The target was a DUF2591 domain-containing protein from Enterobacterales, and the sequence used may represent a single domain of it. Its binding site was built around strands rich in aromatic side chains, bordered by loops and a helix that carried charged residues.

Target sequence: MDYSKLSDGEISVRLAYFLKPKYSATIHPNEKTGAQLSWNWFNTVQKTYFFPLRRAEDLFPVMKKYRIGVTPSGKTVWTATHESGISATHRNPLRAVAIVYLLLQESANA

The starting design was a helical minibinder of 66 residues: SEERRAELMRELDALLREVETSVSYSAKSRIADILVELGQGGLLSKEEQASEPIRRAPAIIAEDNQ

In silico complex, binder last:
């Protein structure tokens, strides 16, 4: 999958599939760079949000668990890398980390 | 499991006290995760479902996006 063409919201929803598996996720209706998470709480539907490309605390556990590093690679860009050689570059370092993570999940499921 | 339930209930109680005195995205996010696990796992008794902390928690983590 070529993640470079997806919006931040689309990336966030794909992250939620793996990181928030007990929720259902859609692009957030008003903050379209993130995801809306929904779950059933008895007889009601409850909602919260998930902004992994804006809130580093949502991705740091992923970086630690999967050993994904990030380094500056130009004046305005960052490169995320994994020891397997998978890498991604983006102006937002959290998006670069997210793309590496998603590529790792594709590799594990291929 | 009963051990997992007790651990989650202790953590939930502590987080609910924390958000009484401060605004914390990470605390609210963790509260939601705990509620999902308790609810989907069937870990709450009828008495616990009716308890004030459990009834109040969804409103605490609710949000409107402007």
């Amino acid at each position: 999958m070529d993640y470079s063409k997806l919006s931040d919201g689309e990336i966030s929803v794909r992250l939620a599939y793996f990181l928030k598996p007990k929720y259902s996720a859609t692009i957030h209706p008003n903050e379209k760079t993130g995801a809306q998470l929904s779950w059933n709480w008895f007889n009601t539907v409850q909602k919260t949000y998930f902004f992994p490309l804006r809130r580093a605390e949502d991705l740091f556990p992923v970086m630690k668990k999967y050993r994904i590093g990030v380094t500056p690679s130009g004046k305005t860009v960052w490169t995320a890398t994994h020891e397997s050689g998978i890498s991604a570059t983006h102006r937002n370092p959290l998006r670069a980390v997210a793309i590496v993570y998603l590529l790792l999940q594709e590799s594990a499921n291929a | 499991s009963e051990e997992r339930r007790a651990e989650l209930m202790r953590e939930l109680d502590a987080l609910l006290r924390e958000v009484e005195t401060s605004v914390s995205y990470s605390a609210k996010s963790r509260i939601a995760d705990i509620l999902v696990e308790l609810g989907q796992g069937g870990l709450l008794s009828k008495e616990e479902q009716a308890s004030e902390p459990i009834r109040r928690a969804p409103a605490i983590i609710a949000e409107d996006n402007q």

All structures and binding effects described here were predicted by computation, and none was measured in the laboratory.

In the starting complex, the binder's second helix lay across the site. Near one end, its Tyr25 rested against target Tyr49, Arg55, Glu57 and Asp58. Further along, binder Ala32, Asp33, Val36 and Gln40 met the target loop bearing Lys20, Lys22 and Tyr23. Target Trp39 was contacted by binder Ala32, Val36 and Ile61, and target Trp41 by binder Leu35, Leu44, Ile54 and Pro58, while binder Gln49 lay against target Phe42. Each candidate was made by a change to the best binder design so far, called the baseline, and was compared with it.

Glu37Ile, in the second helix, left predicted binding about the same and was not kept. The glutamate had only grazed target Lys22, and the isoleucine did likewise. Although opposite charges attract, this pair apparently contributed little.

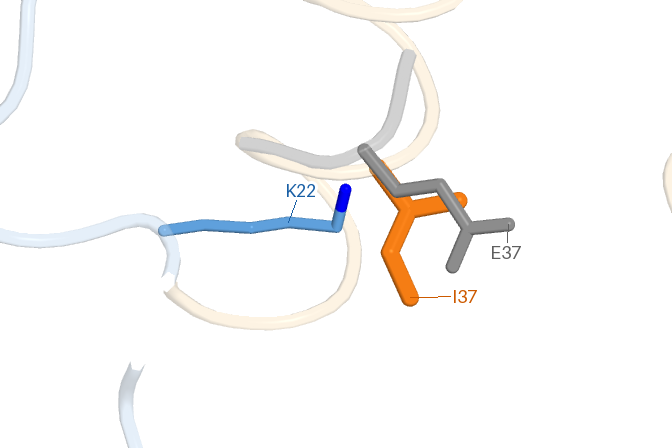
Glu37Ile beside target Lys22, with the old side chain in gray, the new one in orange and the target residue in blue. Dashes in these pictures mark polar contacts in a single prediction; the discussion ignores those that don't recur across predictions.

Ala32Leu was predicted to impair binding, and the baseline stood. In the second helix, Ala32 lay against target Trp39 while its backbone formed a hydrogen bond with target Tyr23. The leucine candidate could not be placed reliably on the target. Where a helix approaches closely enough to use its backbone, there may be room for a methyl group but not for a much larger side chain.

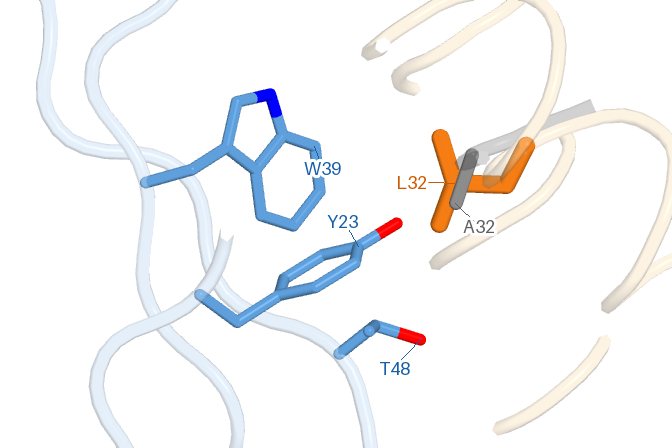
Ala32Leu with target Tyr23, Trp39 and Thr48.

Ser26Thr made no appreciable difference to expected affinity, so serine stayed. At this second-helix position, both residues made only marginal contact with target Glu57. Threonine preserved the hydroxyl and added a methyl group, which seemed to meet neither an obstacle nor a useful partner.

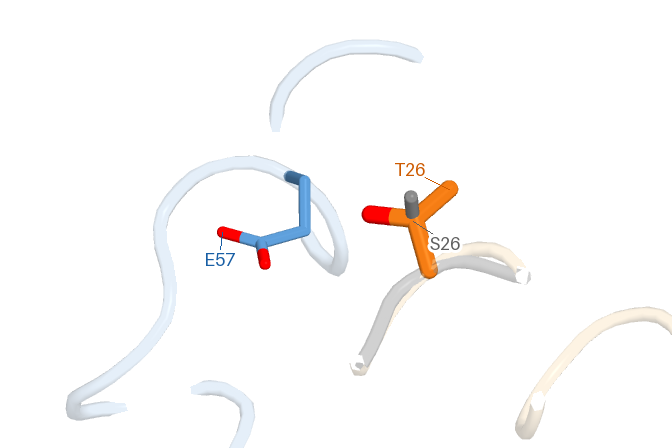
Ser26Thr near target Glu57.

With Ile61Leu, in the fourth helix, predicted binding was essentially unchanged, and the candidate was set aside. Leucine sat against target Trp39 as isoleucine had. The two side chains have the same volume but branch at different carbons, so the contact appeared to tolerate some variation in shape.

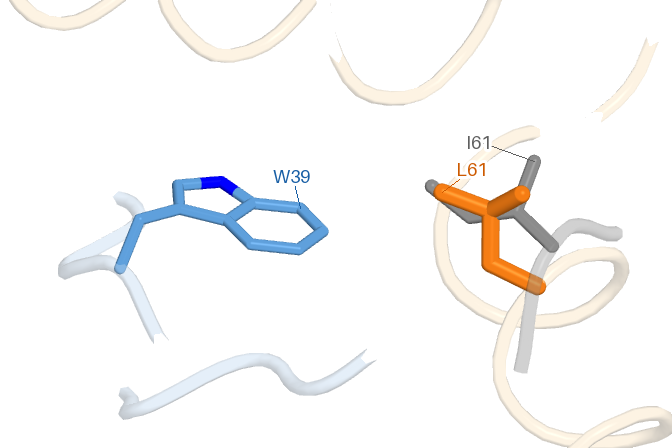
Ile61Leu and target Trp39.

Ile61Val, at the same position, made predicted binding much weaker and was rejected. No dependable model of the complex emerged to show what became of the contact with target Trp39. Valine branches as isoleucine does but is one carbon smaller. Since leucine had been tolerated, the likeliest reading was that the position needed enough bulk and reach to meet the indole ring.

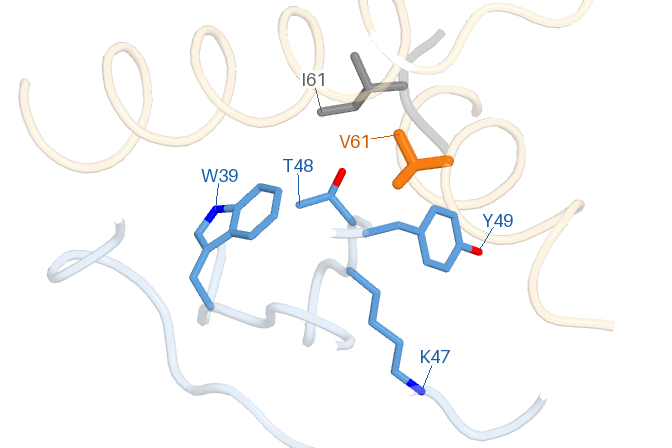
Ile61Val with target Trp39, Lys47, Thr48 and Tyr49.

Glu63Phe, also in the fourth helix, was predicted to be neutral for binding and was not adopted. The glutamate had no persistent partner, whereas the phenylalanine lay against target His28, Glu31, Tyr49 and Phe51. These new contacts did not explain the outcome, and they illustrated that a larger modelled interface need not be a more favorable one.

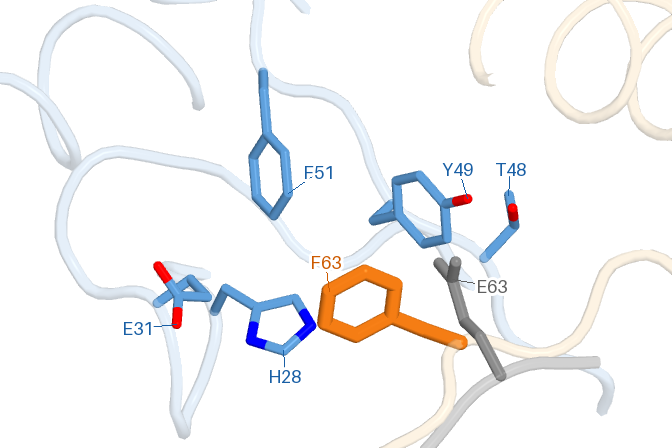
Glu63Phe with target His28, Glu31, Thr48, Tyr49 and Phe51.

Leu44Phe was expected to reduce affinity sharply, so leucine was retained. From the loop after the second helix, Leu44 joined the group of nonpolar binder residues around target Trp41. The position of the phenylalanine candidate on the target was uncertain. A broad, rigid ring may have fitted poorly in a space suited to leucine, even though both residues are hydrophobic.

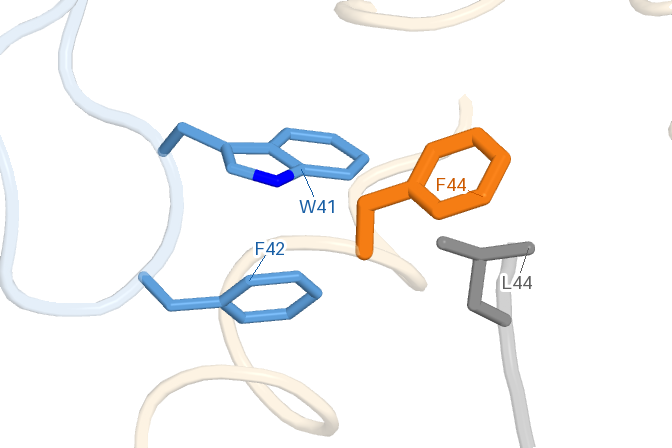
Leu44Phe laid onto the earlier design's pose, with target Trp41 and Phe42.

Predicted binding was weaker with Gln40Tyr, and this candidate was dropped. Late in the second helix, Gln40 had formed a hydrogen bond with the backbone of target Lys22, but the tyrosine gave no trustworthy bound arrangement. A backbone partner has little freedom to adjust, and the bulky phenol probably could not reproduce the geometry of the flexible amide.

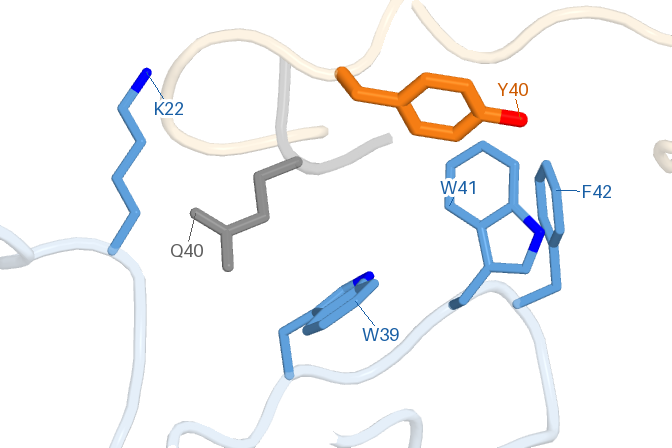
Gln40Tyr superimposed on the earlier design's pose, with target Lys22, Trp39, Trp41 and Phe42.

Ser26Lys had little effect on predicted binding and did not enter the baseline. The serine had brushed target Glu57, but the lysine found no stable contact despite its complementary charge. Neighboring binder Tyr25 also lost its contact with Glu57, at no evident cost. Placing a basic residue near an acidic one was not enough to produce a salt bridge.

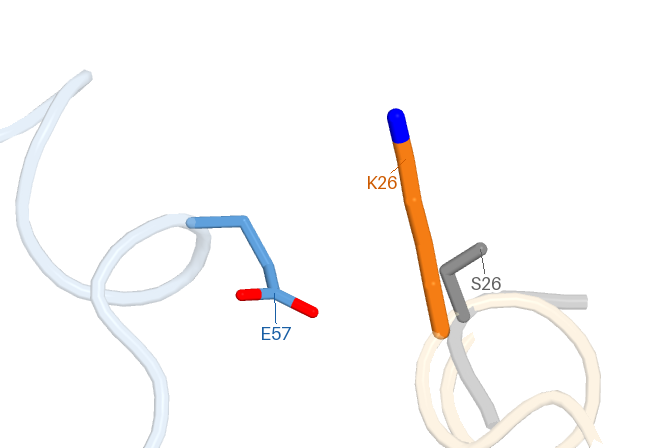
Ser26Lys near target Glu57.

Asp33Glu was predicted to impair binding severely and was discarded. From the second helix, Asp33 formed a salt bridge with target Lys20 and hydrogen-bonded to target Tyr23 through both side chain and backbone. With glutamate, the complex could not be modelled with confidence. Because the charge was preserved, the extra methylene was the probable cause, perhaps carrying the carboxylate beyond the point where it could engage both partners.

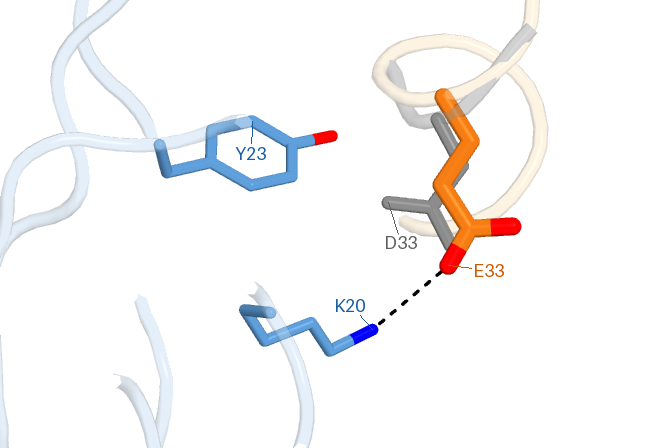
Asp33Glu with target Lys20 and Tyr23.

Asp64Tyr was predicted to improve binding, and this candidate became the baseline. Near the end of the fourth helix, the aspartate had made no lasting contact. The tyrosine settled against target Glu31, Tyr49 and Phe51 and formed a hydrogen bond with target Arg54. An aromatic ring tipped with a hydroxyl plausibly suited this mixed aromatic and charged surface.

The interface also shifted elsewhere. The backbones of binder Ile61 and Glu63 gained hydrogen bonds to target Thr48 and Tyr49, respectively, and target Trp39 gained contact with binder Leu35 while losing it with Ala32. Some of the benefit may therefore have come from closer seating of the fourth helix on the target strand.

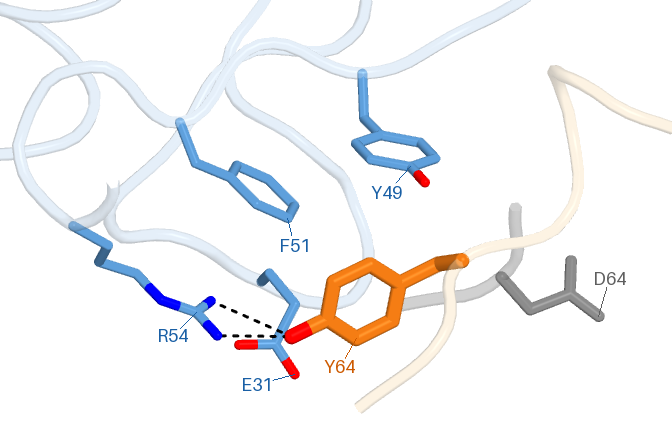
Asp64Tyr with target Glu31, Tyr49, Phe51 and Arg54, the old binder laid onto the new pose.

Gln40Tyr, made again on the baseline containing Tyr64, gave much weaker predicted binding and was not carried forward. The glutamine still bonded to the backbone of target Lys22, and its replacement again left the binder without a well-defined placement. The gain in the fourth helix had evidently not made this position more accepting of tyrosine.

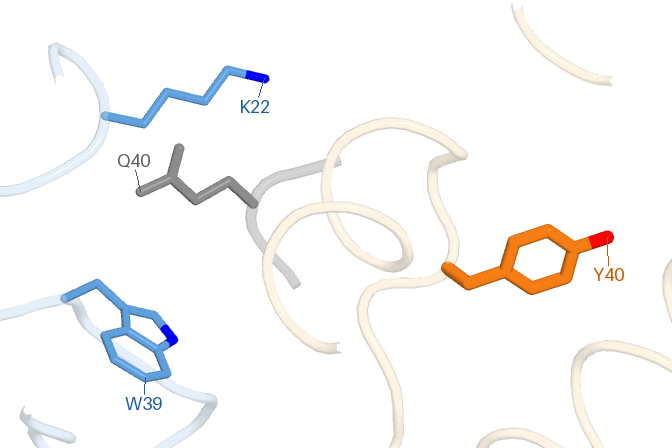
Gln40Tyr laid onto the earlier design's pose, with target Lys22 and Trp39.

Glu11Gln left expected affinity roughly where it was, and the baseline was unaltered. This position lay in the first helix, and neither residue engaged the target consistently. Removing a negative charge away from the interface seemed to matter little.

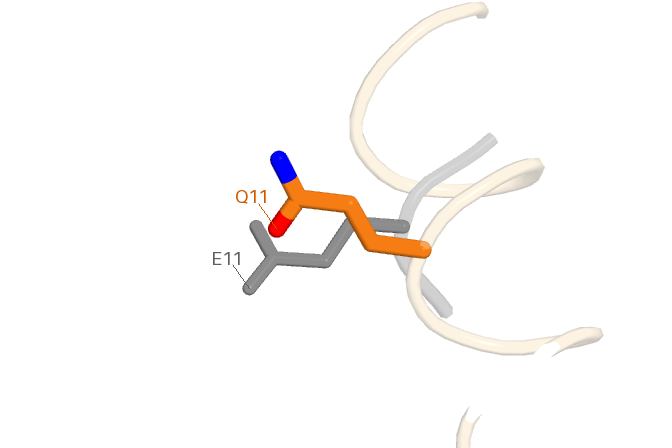
Glu11Gln, with no target residue close enough to be drawn.

Predicted binding was stronger with Pro58Met, which joined Tyr64 in the baseline. In the fourth helix, the proline had touched target Trp41 and Gln46, and methionine kept the same partners. Elsewhere, binder Asn65 gained a hydrogen bond to the backbone of target Lys47. The backbone bonds from binder Ile61 and Glu63 disappeared, as did a contact between binder Leu44 and target Phe42.

This exchange of contacts did not by itself account for the gain. Methionine's flexible side chain may have fitted the tryptophan more closely. It also restored the backbone amide hydrogen that proline lacks, which may have favored a more regular helix.

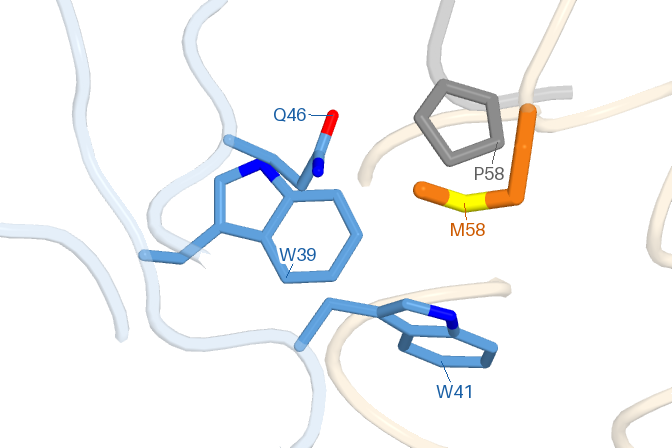
Pro58Met with target Trp39, Trp41 and Gln46.

Gly39Ser was expected to reduce affinity, so glycine remained. In the second helix, the glycine had only skimmed target Trp41 and Phe42, whereas serine made fuller contact with both. However, binder Tyr25, at the other end of the helix, lost its packing against target Glu57 and Asp58. Even a small side chain may have acted as a wedge here, gaining local contact while displacing the rest of the helix.

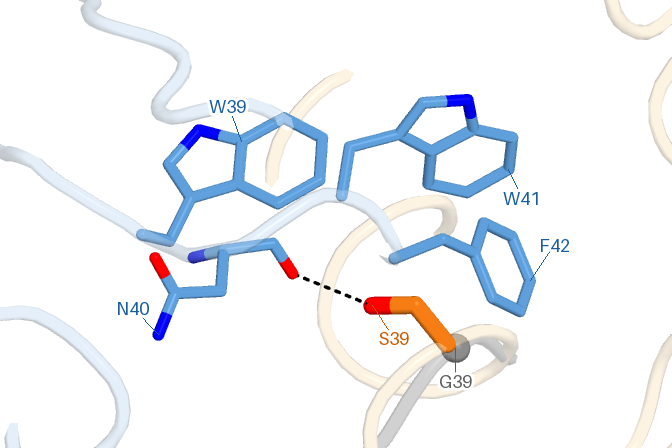
Gly39Ser with target Trp39, Asn40, Trp41 and Phe42.

Lys28Val was expected to enhance affinity and was taken into the baseline. This second-helix lysine had no regular contact with the target, and valine made only light contact with target Thr48. Meanwhile, binder Asn65 exchanged its hydrogen bond to the backbone of target Lys47 for one to Thr48. The direct contact seemed too slight to explain the result, but removing a long, charged side chain may have let the binder's C-terminal end settle better against the strand.

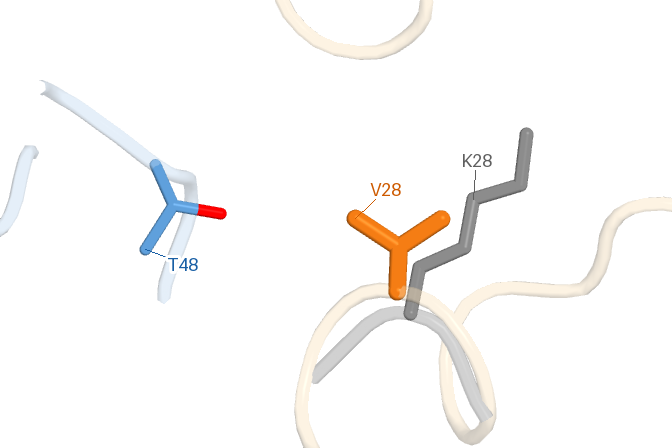
Lys28Val beside target Thr48.

With Gly41Glu, predicted binding was neither clearly stronger nor clearly weaker, and the change was not retained. At the end of the second helix, the glycine had lacked a steady partner, while the glutamate formed a salt bridge with target Lys22. Surface ion pairs often yield little because both charges are already well solvated by water, which may have been the case here.

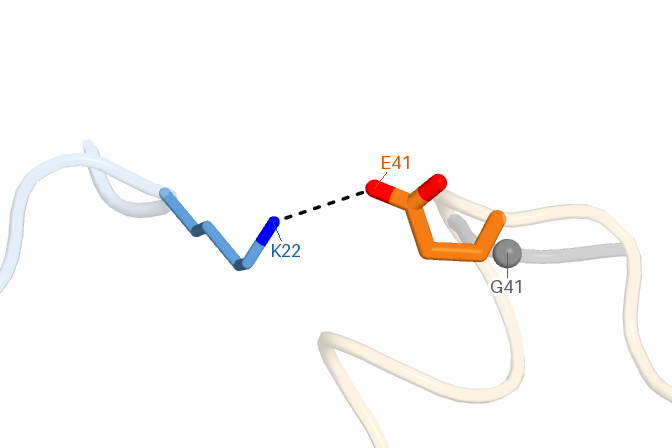
Gly41Glu and target Lys22.

Glu3Ala was predicted to leave binding much as it was, so the baseline stood. Near the start of the first helix, neither residue made sustained contact with the target. As at position 11, the loss of an acidic side chain in this helix appeared unimportant to the interface.

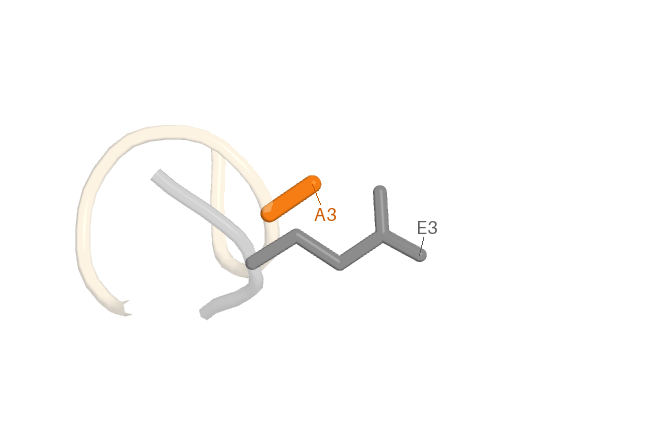
Glu3Ala, with no target residue near enough to be shown.

The best design overall was Lys28Val/Pro58Met/Asp64Tyr, with the sequence: SEERRAELMRELDALLREVETSVSYSAVSRIADILVELGQGGLLSKEEQASEPIRRAMAIIAEYNQ

Its predicted binding was much stronger than that of the starting design, and its interface was modelled with confidence. Binder Met58 lay against target Trp39, Trp41 and Gln46, and Ala32 again touched Trp39. Of the partners that binder Tyr64 had first acquired, it retained only target Tyr49, while adjacent Asn65 hydrogen-bonded to target Thr48 and the backbone of Tyr49. Binder Ser26 also formed a hydrogen bond with target Glu57.

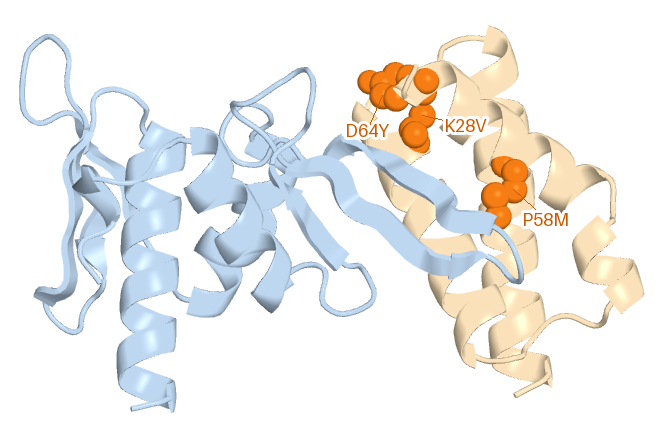
The whole final complex, with the target in pale blue, the binder in pale orange and the side chains that differ from the start as orange spheres.

Taken together, the predictions favored a binder that surrounded target Trp39 and Trp41 with nonpolar side chains of suitable size. These were Leu35, Val36, Leu44 and Ile54, with methionine at position 58 and isoleucine or leucine at 61. They also favored small residues where the second helix ran close to those rings, namely alanine at 32 and glycine at 39. Against the target loop, the preferred polar residues were aspartate at 33, for Lys20 and Tyr23, and glutamine at 40, for the Lys22 backbone. Near target Thr48 and Tyr49, valine at 28 and tyrosine at 64 were preferred to the original charged residues. Binder Tyr25 completed the interface with hydrogen bonds to target Asp58 and the Phe51 backbone, although it was never varied, nor were Leu35, Val36, Gln49, Ile54 and Asn65.

The predictions argued against leucine at 32, serine at 39, tyrosine at 40 and phenylalanine at 44, all of which added bulk, and against even a single carbon added to Asp33 or removed from Ile61. They gave little reason to alter charges at binder positions 26, 37 and 41 or in the first helix. The favored approach was to preserve the close fit of the second helix while improving how the fourth helix met the target's aromatic strands.